Designing a nanobody against an AraC-family regulator

The target was an AraC-family regulatory helix-turn-helix protein from Bacteroidota, possibly a single domain of it. The site was a largely helical surface with a short loop, mixing charged and hydrophobic side chains.

Target sequence: MPVRRCRSIYIKYKVKIIETRLLSSDMRINEMVDEFKFSDESHLNRVFKKYKGMSPSSFRKNELAKFLV

Starting nanobody, 117 residues: QVQLVESGGGLVQSGDSLRLSCTASGRTISDLDLGWYRQAPGKRRELVADIDDEGDTYYADSVKGRFTISRDNTKDTVYLQMNSLKPEDTAVYYCNARDLVLSAKYWGKGTQVTVSS

A model of the two together, with the target as the first chain:
């Protein structure tokens, strides 16, 4: 059986890197668009939302609020 | 050496329909996110419609209900059906493809759509 790389595994990994950047810095979404070769911010938002269930901005806001104690 | 070639543009009247096609060569499109962008003179290029590898679509508010994006992976082609055209739709329309695994983007050279009132 030929070795086949699953597209979804690679995109989940890319989304995980984006998630880490969202939580560890104030990096802007448009800077990640250029780094990860999305066509625009809307495209990044759609891909991230597909895999995480919410937009990157909402994710950052919700997750960082959990760590303000 | 991936190339995207758009076709189907032209001059039409308000209320008319056009169908744009974009055919890829140099690779298959099954693993790509595909989209149509447009740029009017003096304006920034804007997203019109997008379709992912699973067929999920997204449309700009200005074209919802009038435009339909579709893909035919067997022909390596993405389409934009444009109905109820308005003068505001006048622009050069560009096909775009993104390979999120390889972190690559491809753009076509564009096709002109002109809608007279």
């Amino acid at each position: 059986m030929p070795v086949r790389r699953c597209r979804s595994i690679y995109i989940k990994y890319k989304v995980k890197i984006i998630e880490t950047r969202l939580l560890s810095s104030d990096m802007r979404i448009n800077e990640m668009v250029d780094e990860f070769k999305f066509s625009d911010e809307s495209h990044l938002n759609r891909v991230f939302k597909k895999y995480k269930g919410m937009s990157p901005s909402s994710f950052r806001k919700n997750e960082l609020a959990k760590f303000l104690v | 050496q991936v190339q995207l070639v758009e076709s189907g543009g032209g001059l039409v009247q308000s209320g008319d329909s056009l169908r744009l096609s974009c055919t890829a060569s140099g690779r298959t499109i099954s693993d790509l996110d595909l989209g149509w962008y447009r740029q009017a003179p003096g304006k920034r290029r804007e997203l019109v419609a997008d379709i992912d590898d699973e067929g999920d679509t997204y449309y700009a508010d200005s074209v919802k209900g009038r435009f339909t994006i579709s893909r035919d992976n067997t022909k390596d082609t993405v389409y934009l059906q444009m109905n109820s055209l308005k003068p505001e739709d006048t622009a050069v329309y560009y096909c775009n493809a993104r390979d999120l695994v390889l972190s690559a983007k491809y753009w076509g050279k564009g096709t002109q759509v002109t809608v007279s009132s």

All structures and binding outcomes here were computed, and none was measured. Numbering runs sequentially along each chain, not by an antibody scheme. Changes always refer to the nanobody, and each candidate was compared with the parent sequence, the best design up to that point.

The first candidate was D53Y+R98V, in CDR2 and CDR3. The starting nanobody had no reliable docked position, so neither old residue had assignable contacts. After these changes, predicted affinity was far higher, and this became the parent sequence. Y53 lay against the target's R7 and I11 and made a backbone hydrogen bond to R4, while V98 rested on the target's S39 and H43. Added hydrophobic packing and the removal of an arginine facing a basic surface could both have helped.

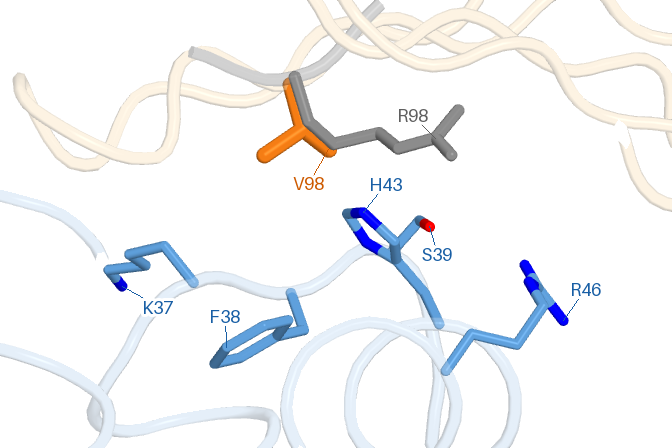
R98V near target S39 and H43, with the old side chain gray, the new one orange and target residues blue. Here and below, any dashes link polar atoms that lie close in one sampled model; the discussion ignores those that don't recur across predictions.

Consider next Y58F, which removed the hydroxyl from a CDR2 ring lying against the target's R46. Predicted affinity was about the same, and the parent sequence stayed. F58 made the same contact, suggesting that the hydroxyl contributed little.

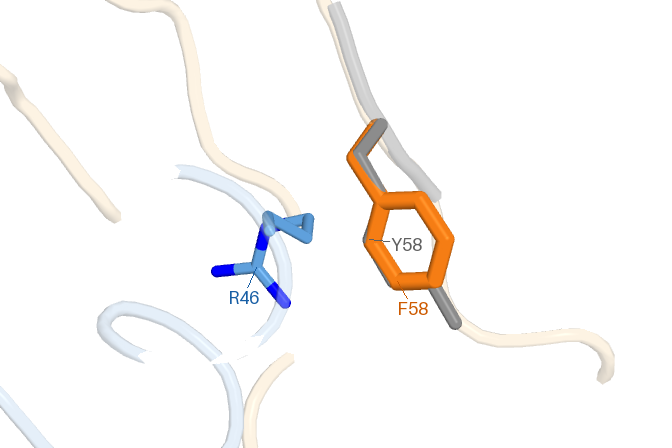
Y58F beside target R46.

In D56M+N96D+S103L, the old CDR2 aspartate had formed a salt bridge with the target's K50. In CDR3, N96 had hydrogen-bonded to the target's S39, and S103 to K14 while touching K37. When these changes were introduced, predicted binding was greatly weakened, with no dependable pose. Several polar contacts were disturbed together, so the cause could not be separated.

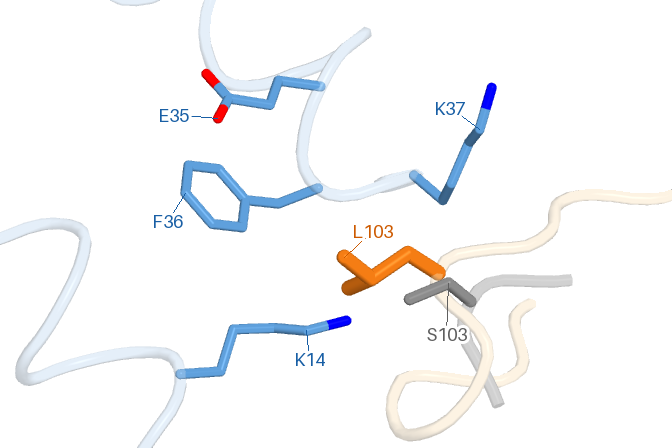
S103L overlaid on the parent's pose, near target K14, F36 and K37.

D99S+K105L altered CDR3, where D99 had paired with the target's R7, and K105 had leaned on the target's K37 and hydrogen-bonded to the F38 backbone. This variant's predicted affinity appeared far lower, and it could not be placed with confidence. Losing the charge opposite R7 was a plausible cause, though it was not tested alone.

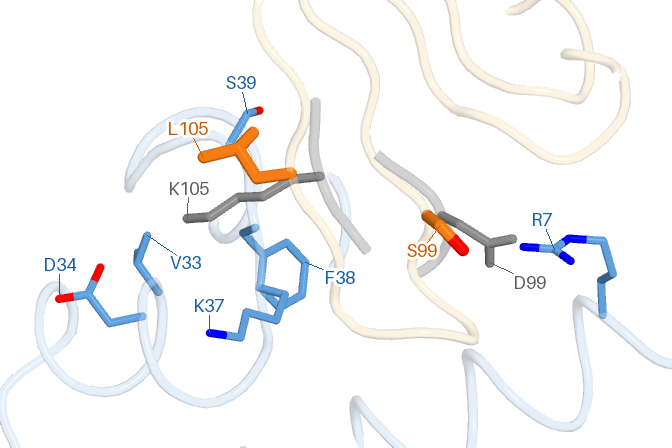
D99S+K105L overlaid on the parent's pose, near target R7, K37 and F38.

D52N+Y53F+D99E made conservative substitutions at the salt bridges from D52 to target K50 and from D99 to target R7, and at the ring against R7 and I11. Following these changes, the nanobody was predicted to bind much more weakly, without a settled pose. Neutralizing D52 or lengthening D99 may have spoiled a charge pair, and the missing hydroxyl could also have mattered.

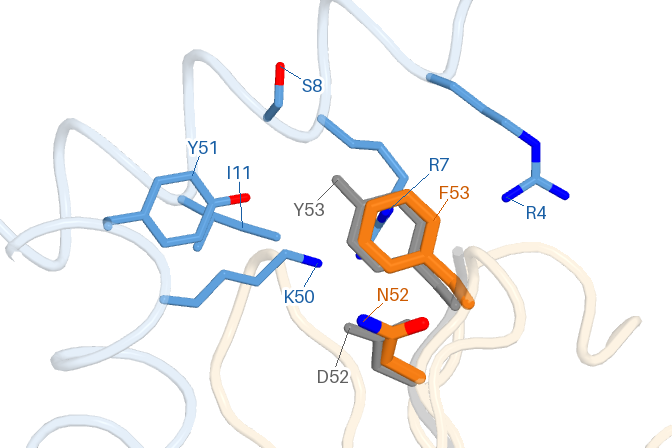
D52N and Y53F overlaid on the parent's pose, near target R7, I11 and K50.

Y53D+S103Q restored the original aspartate in place of the ring on target R7 and I11, and enlarged the serine bonded to target K14. The direction of predicted binding was downward. D53 gained salt bridges to the target's R4 and R7 but left I11, while Q103 touched K14 and K37 without the hydrogen bond. Evidently the new charge pairs did not make up for what was lost.

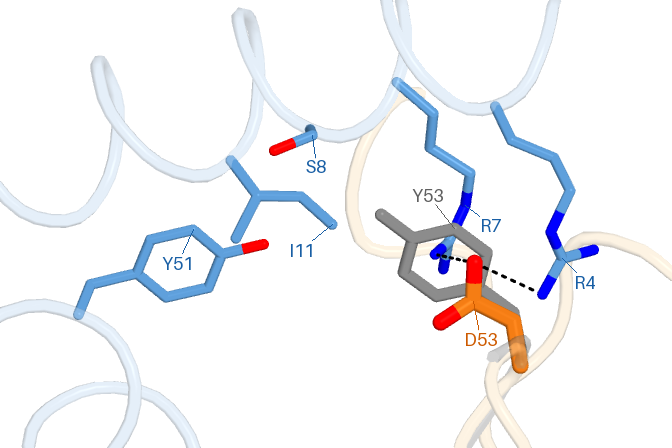
Y53D near target R4, R7 and I11.

Y58K+K105W replaced the ring against target R46 and the lysine beside target K37 and F38. After these changes, predicted affinity was far lower, and no convincing complex emerged. A lysine facing R46 could have been repelled, or the tryptophan too bulky for the target's loop.

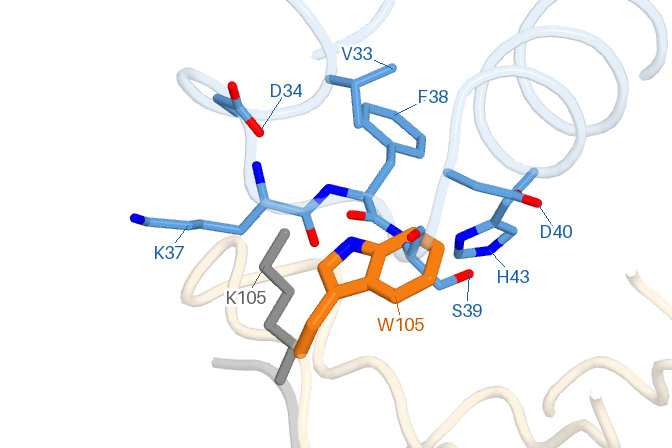
K105W overlaid on the parent's pose, near target K37, F38 and S39.

Now consider D56N+L100R+V101P. D56 had paired with target K50, and in CDR3 V101 had touched target R7 and Y10. L100 had nestled among the target's I11, F38, H43 and V47, its backbone bonded to K14. Predicted affinity was sharply lowered, leaving no trustworthy pose. Arginine would be a poor fit for that mostly hydrophobic pocket, although proline could also have distorted the loop.

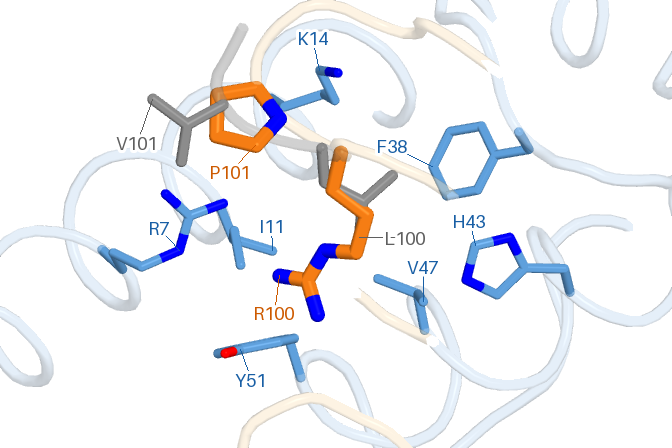
L100R and V101P overlaid on the parent's pose, near target I11, F38, H43 and V47.

S30D+D31L lay in CDR1. S30 had only grazed the target's R4, whereas D31 had held R7 through packing, a salt bridge and a backbone hydrogen bond. With these changes introduced, predicted binding was weakened. D30 gained a backbone hydrogen bond to target R4, and the nanobody's D50 now pressed on target R46. L31 touched target V3 and kept the packing and backbone bond to R7, but the lost salt bridge probably outweighed the gains.

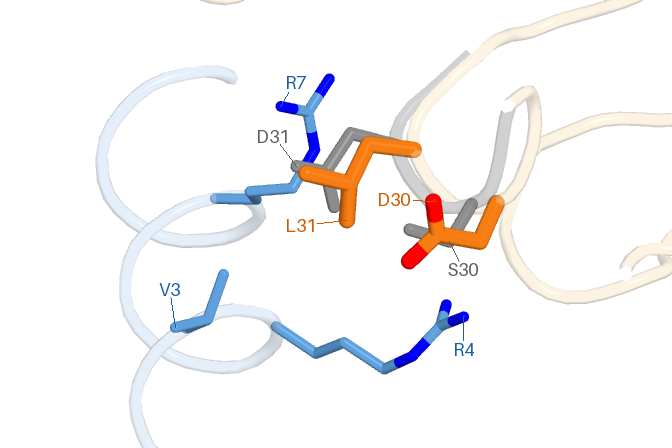
S30D+D31L near target V3, R4 and R7.

D50Q neutralized a CDR2 residue that had formed a salt bridge with the target's R46. This variant's predicted affinity appeared higher, and it became the parent sequence. Q50 hydrogen-bonded to both S39 and R46 of the target and lay against H43. Elsewhere, the nanobody's S30 gained a backbone bond to R4, and D56 lost its pairing with target K50. The longer amide seemed to span this polar patch better than the short acid.

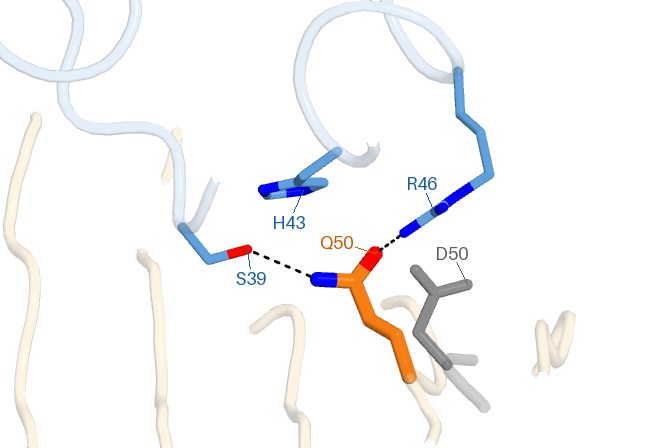
D50Q among target S39, H43 and R46.

Y58F+A104L+K105L revisited the ring on target R46, along with a CDR3 alanine that brushed target K37 and the lysine bonded to the target's F38 backbone. Following these changes, the nanobody was predicted to bind more strongly, and all three were carried forward. F58 stayed on R46, L104 still only brushed K37, and L105 settled against target S39, while the S30 backbone bond disappeared. Since Y58F alone had been neutral, the gain probably came from CDR3, perhaps by removing a positive charge near K37. It also suggested that D99S had been the trouble in D99S+K105L.

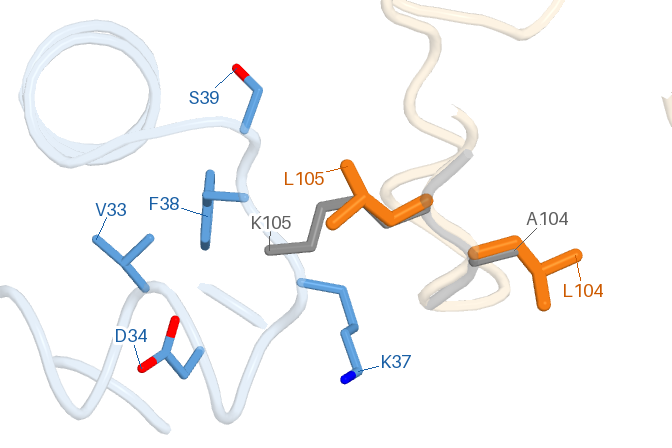
A104L and K105L near target K37, F38 and S39.

V98R+L104A restored two starting residues, replacing the valine on target S39 and H43 and the leucine at the edge of K37. Predicted binding went steeply downward, and the pose became uncertain. Earlier parents had docked with A104, so the likelier cause was a long, charged arginine where a compact valine had fitted.

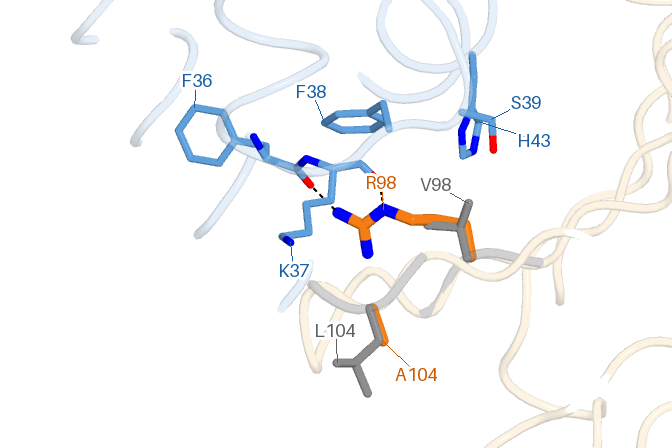
V98R+L104A near target K37, S39 and H43.

Y53K changed only the ring lying on target R7 and I11. After this change, predicted affinity was far lower. K53 scarcely reached I11, and the nanobody's D31 lost its backbone bond to R7. Lysine presumably both covered this surface poorly and was repelled by the nearby arginines.

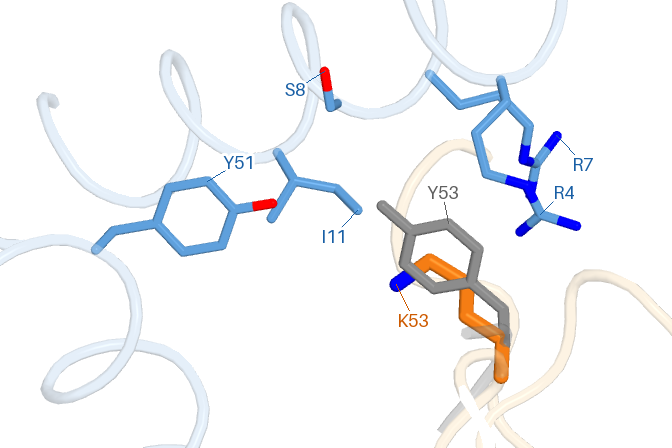
Y53K near target R4, R7 and I11.

Consider L100I, at the leucine among target I11, F38, H43 and V47. Predicted affinity was neither clearly raised nor lowered, so leucine was retained. I100 kept I11, F38 and V47 but left H43. The backbone bond to target K14 passed to the nanobody's V101, and S103 gained a bond to the target's F36 backbone. Small loop adjustments apparently accommodated the different branching.

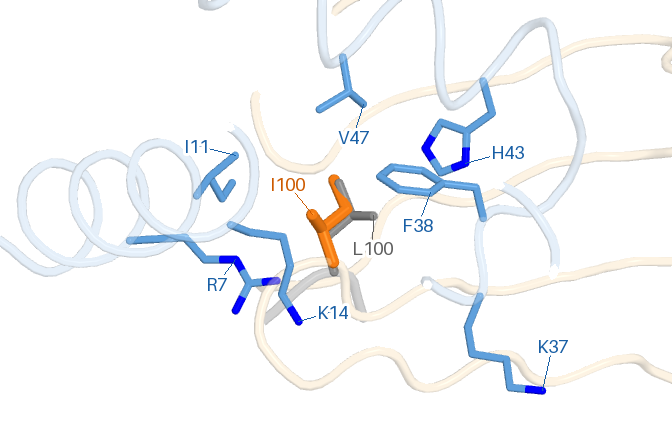
L100I among target I11, F38, H43 and V47.

S103L was then tried alone, replacing the serine that bonded to target K14 and touched K37. When it was introduced, predicted binding was greatly weakened. L103 packed against the target's F36 and K37 but could not hydrogen-bond to K14. Taken with the glutamine variant, this pointed to a need for a small polar side chain.

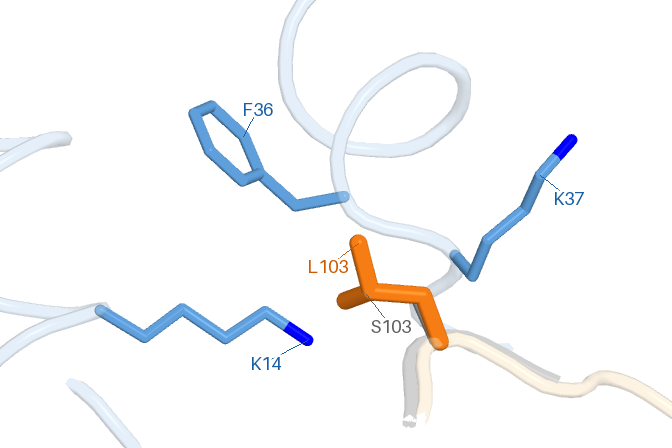
S103L near target K14, F36 and K37.

D31A+Y53L+N96D replaced the acid paired with target R7, the ring on R7 and I11, and an asparagine that by now only grazed target S39. The variant's predicted affinity appeared far lower, with no reliable docking. Stripping both charge and aromatic cover from R7 was a likely reason, though N96D had also been in an earlier candidate that lost its pose.

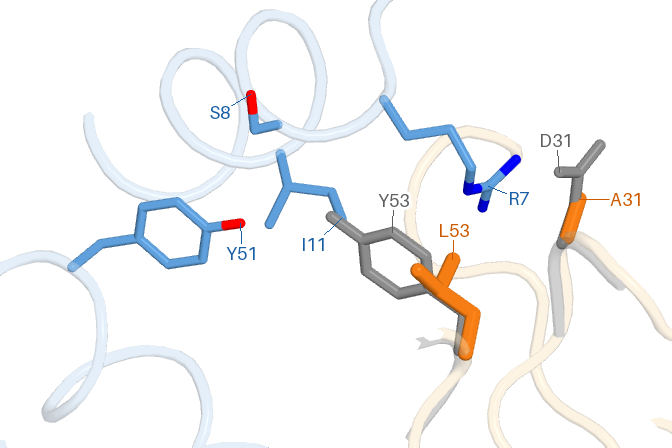
D31A and Y53L overlaid on the parent's pose, near target R7 and I11.

N96T altered only that asparagine at the fringe of target S39. Following this change, the nanobody was predicted to bind more weakly. T96 made no persistent contact with the target. So faint a lost contact hardly explained the result, and N96 may instead have helped to shape CDR3.

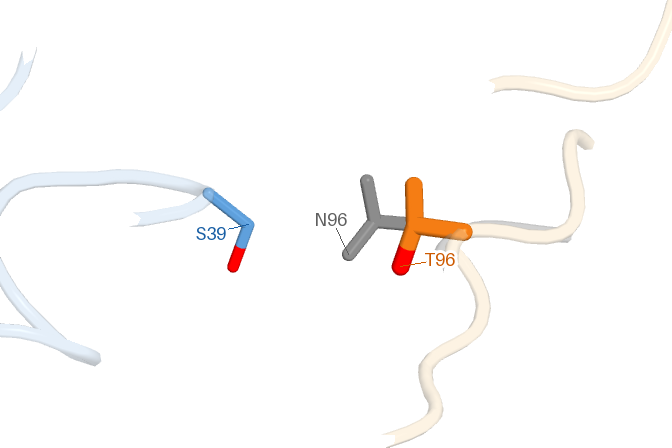
N96T near target S39.

The best design carried D50Q+D53Y+Y58F+R98V+A104L+K105L. It was predicted to bind far better than the starting nanobody, with a confidently modelled interface.

Final sequence: QVQLVESGGGLVQSGDSLRLSCTASGRTISDLDLGWYRQAPGKRRELVAQIDYEGDTFYADSVKGRFTISRDNTKDTVYLQMNSLKPEDTAVYYCNAVDLVLSLLYWGKGTQVTVSS

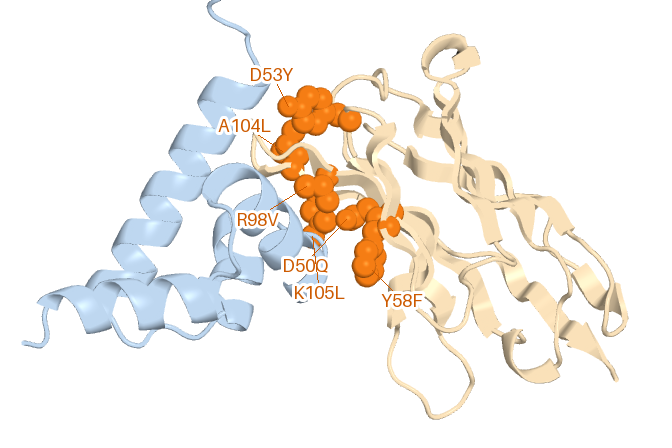
The final complex, with the target pale blue, the nanobody pale orange and side chains differing from the start as orange spheres.

The predictions favored a hydrophobic center ringed by well-placed polar groups. Nanobody position 100 suited leucine or isoleucine against the target's I11, F38 and V47. Target R7 was best met by aspartates at 31 and 99, with tyrosine at 53 and valine at 101 packed alongside. Around target S39, H43 and R46, the preferred arrangement was glutamine at 50, valine at 98, leucine at 105 and an aromatic ring at 58. Serine at 103 served target K14, and asparagine was worth keeping at 96. The nanobody's D52 and E54 paired with target K50, its D33 bonded to H43, and its framework Y37 bonded to S39 and D40, though none of these was changed alone.

The predictions argued against lysine at 53 and a bulky residue at 103 and, less directly, against positive charge at 58, 98 or 100 and the loss of the acids facing R7. Yet a salt bridge was not always the best choice on this basic surface, since at position 50 a neutral amide reaching several neighbors was predicted to do better.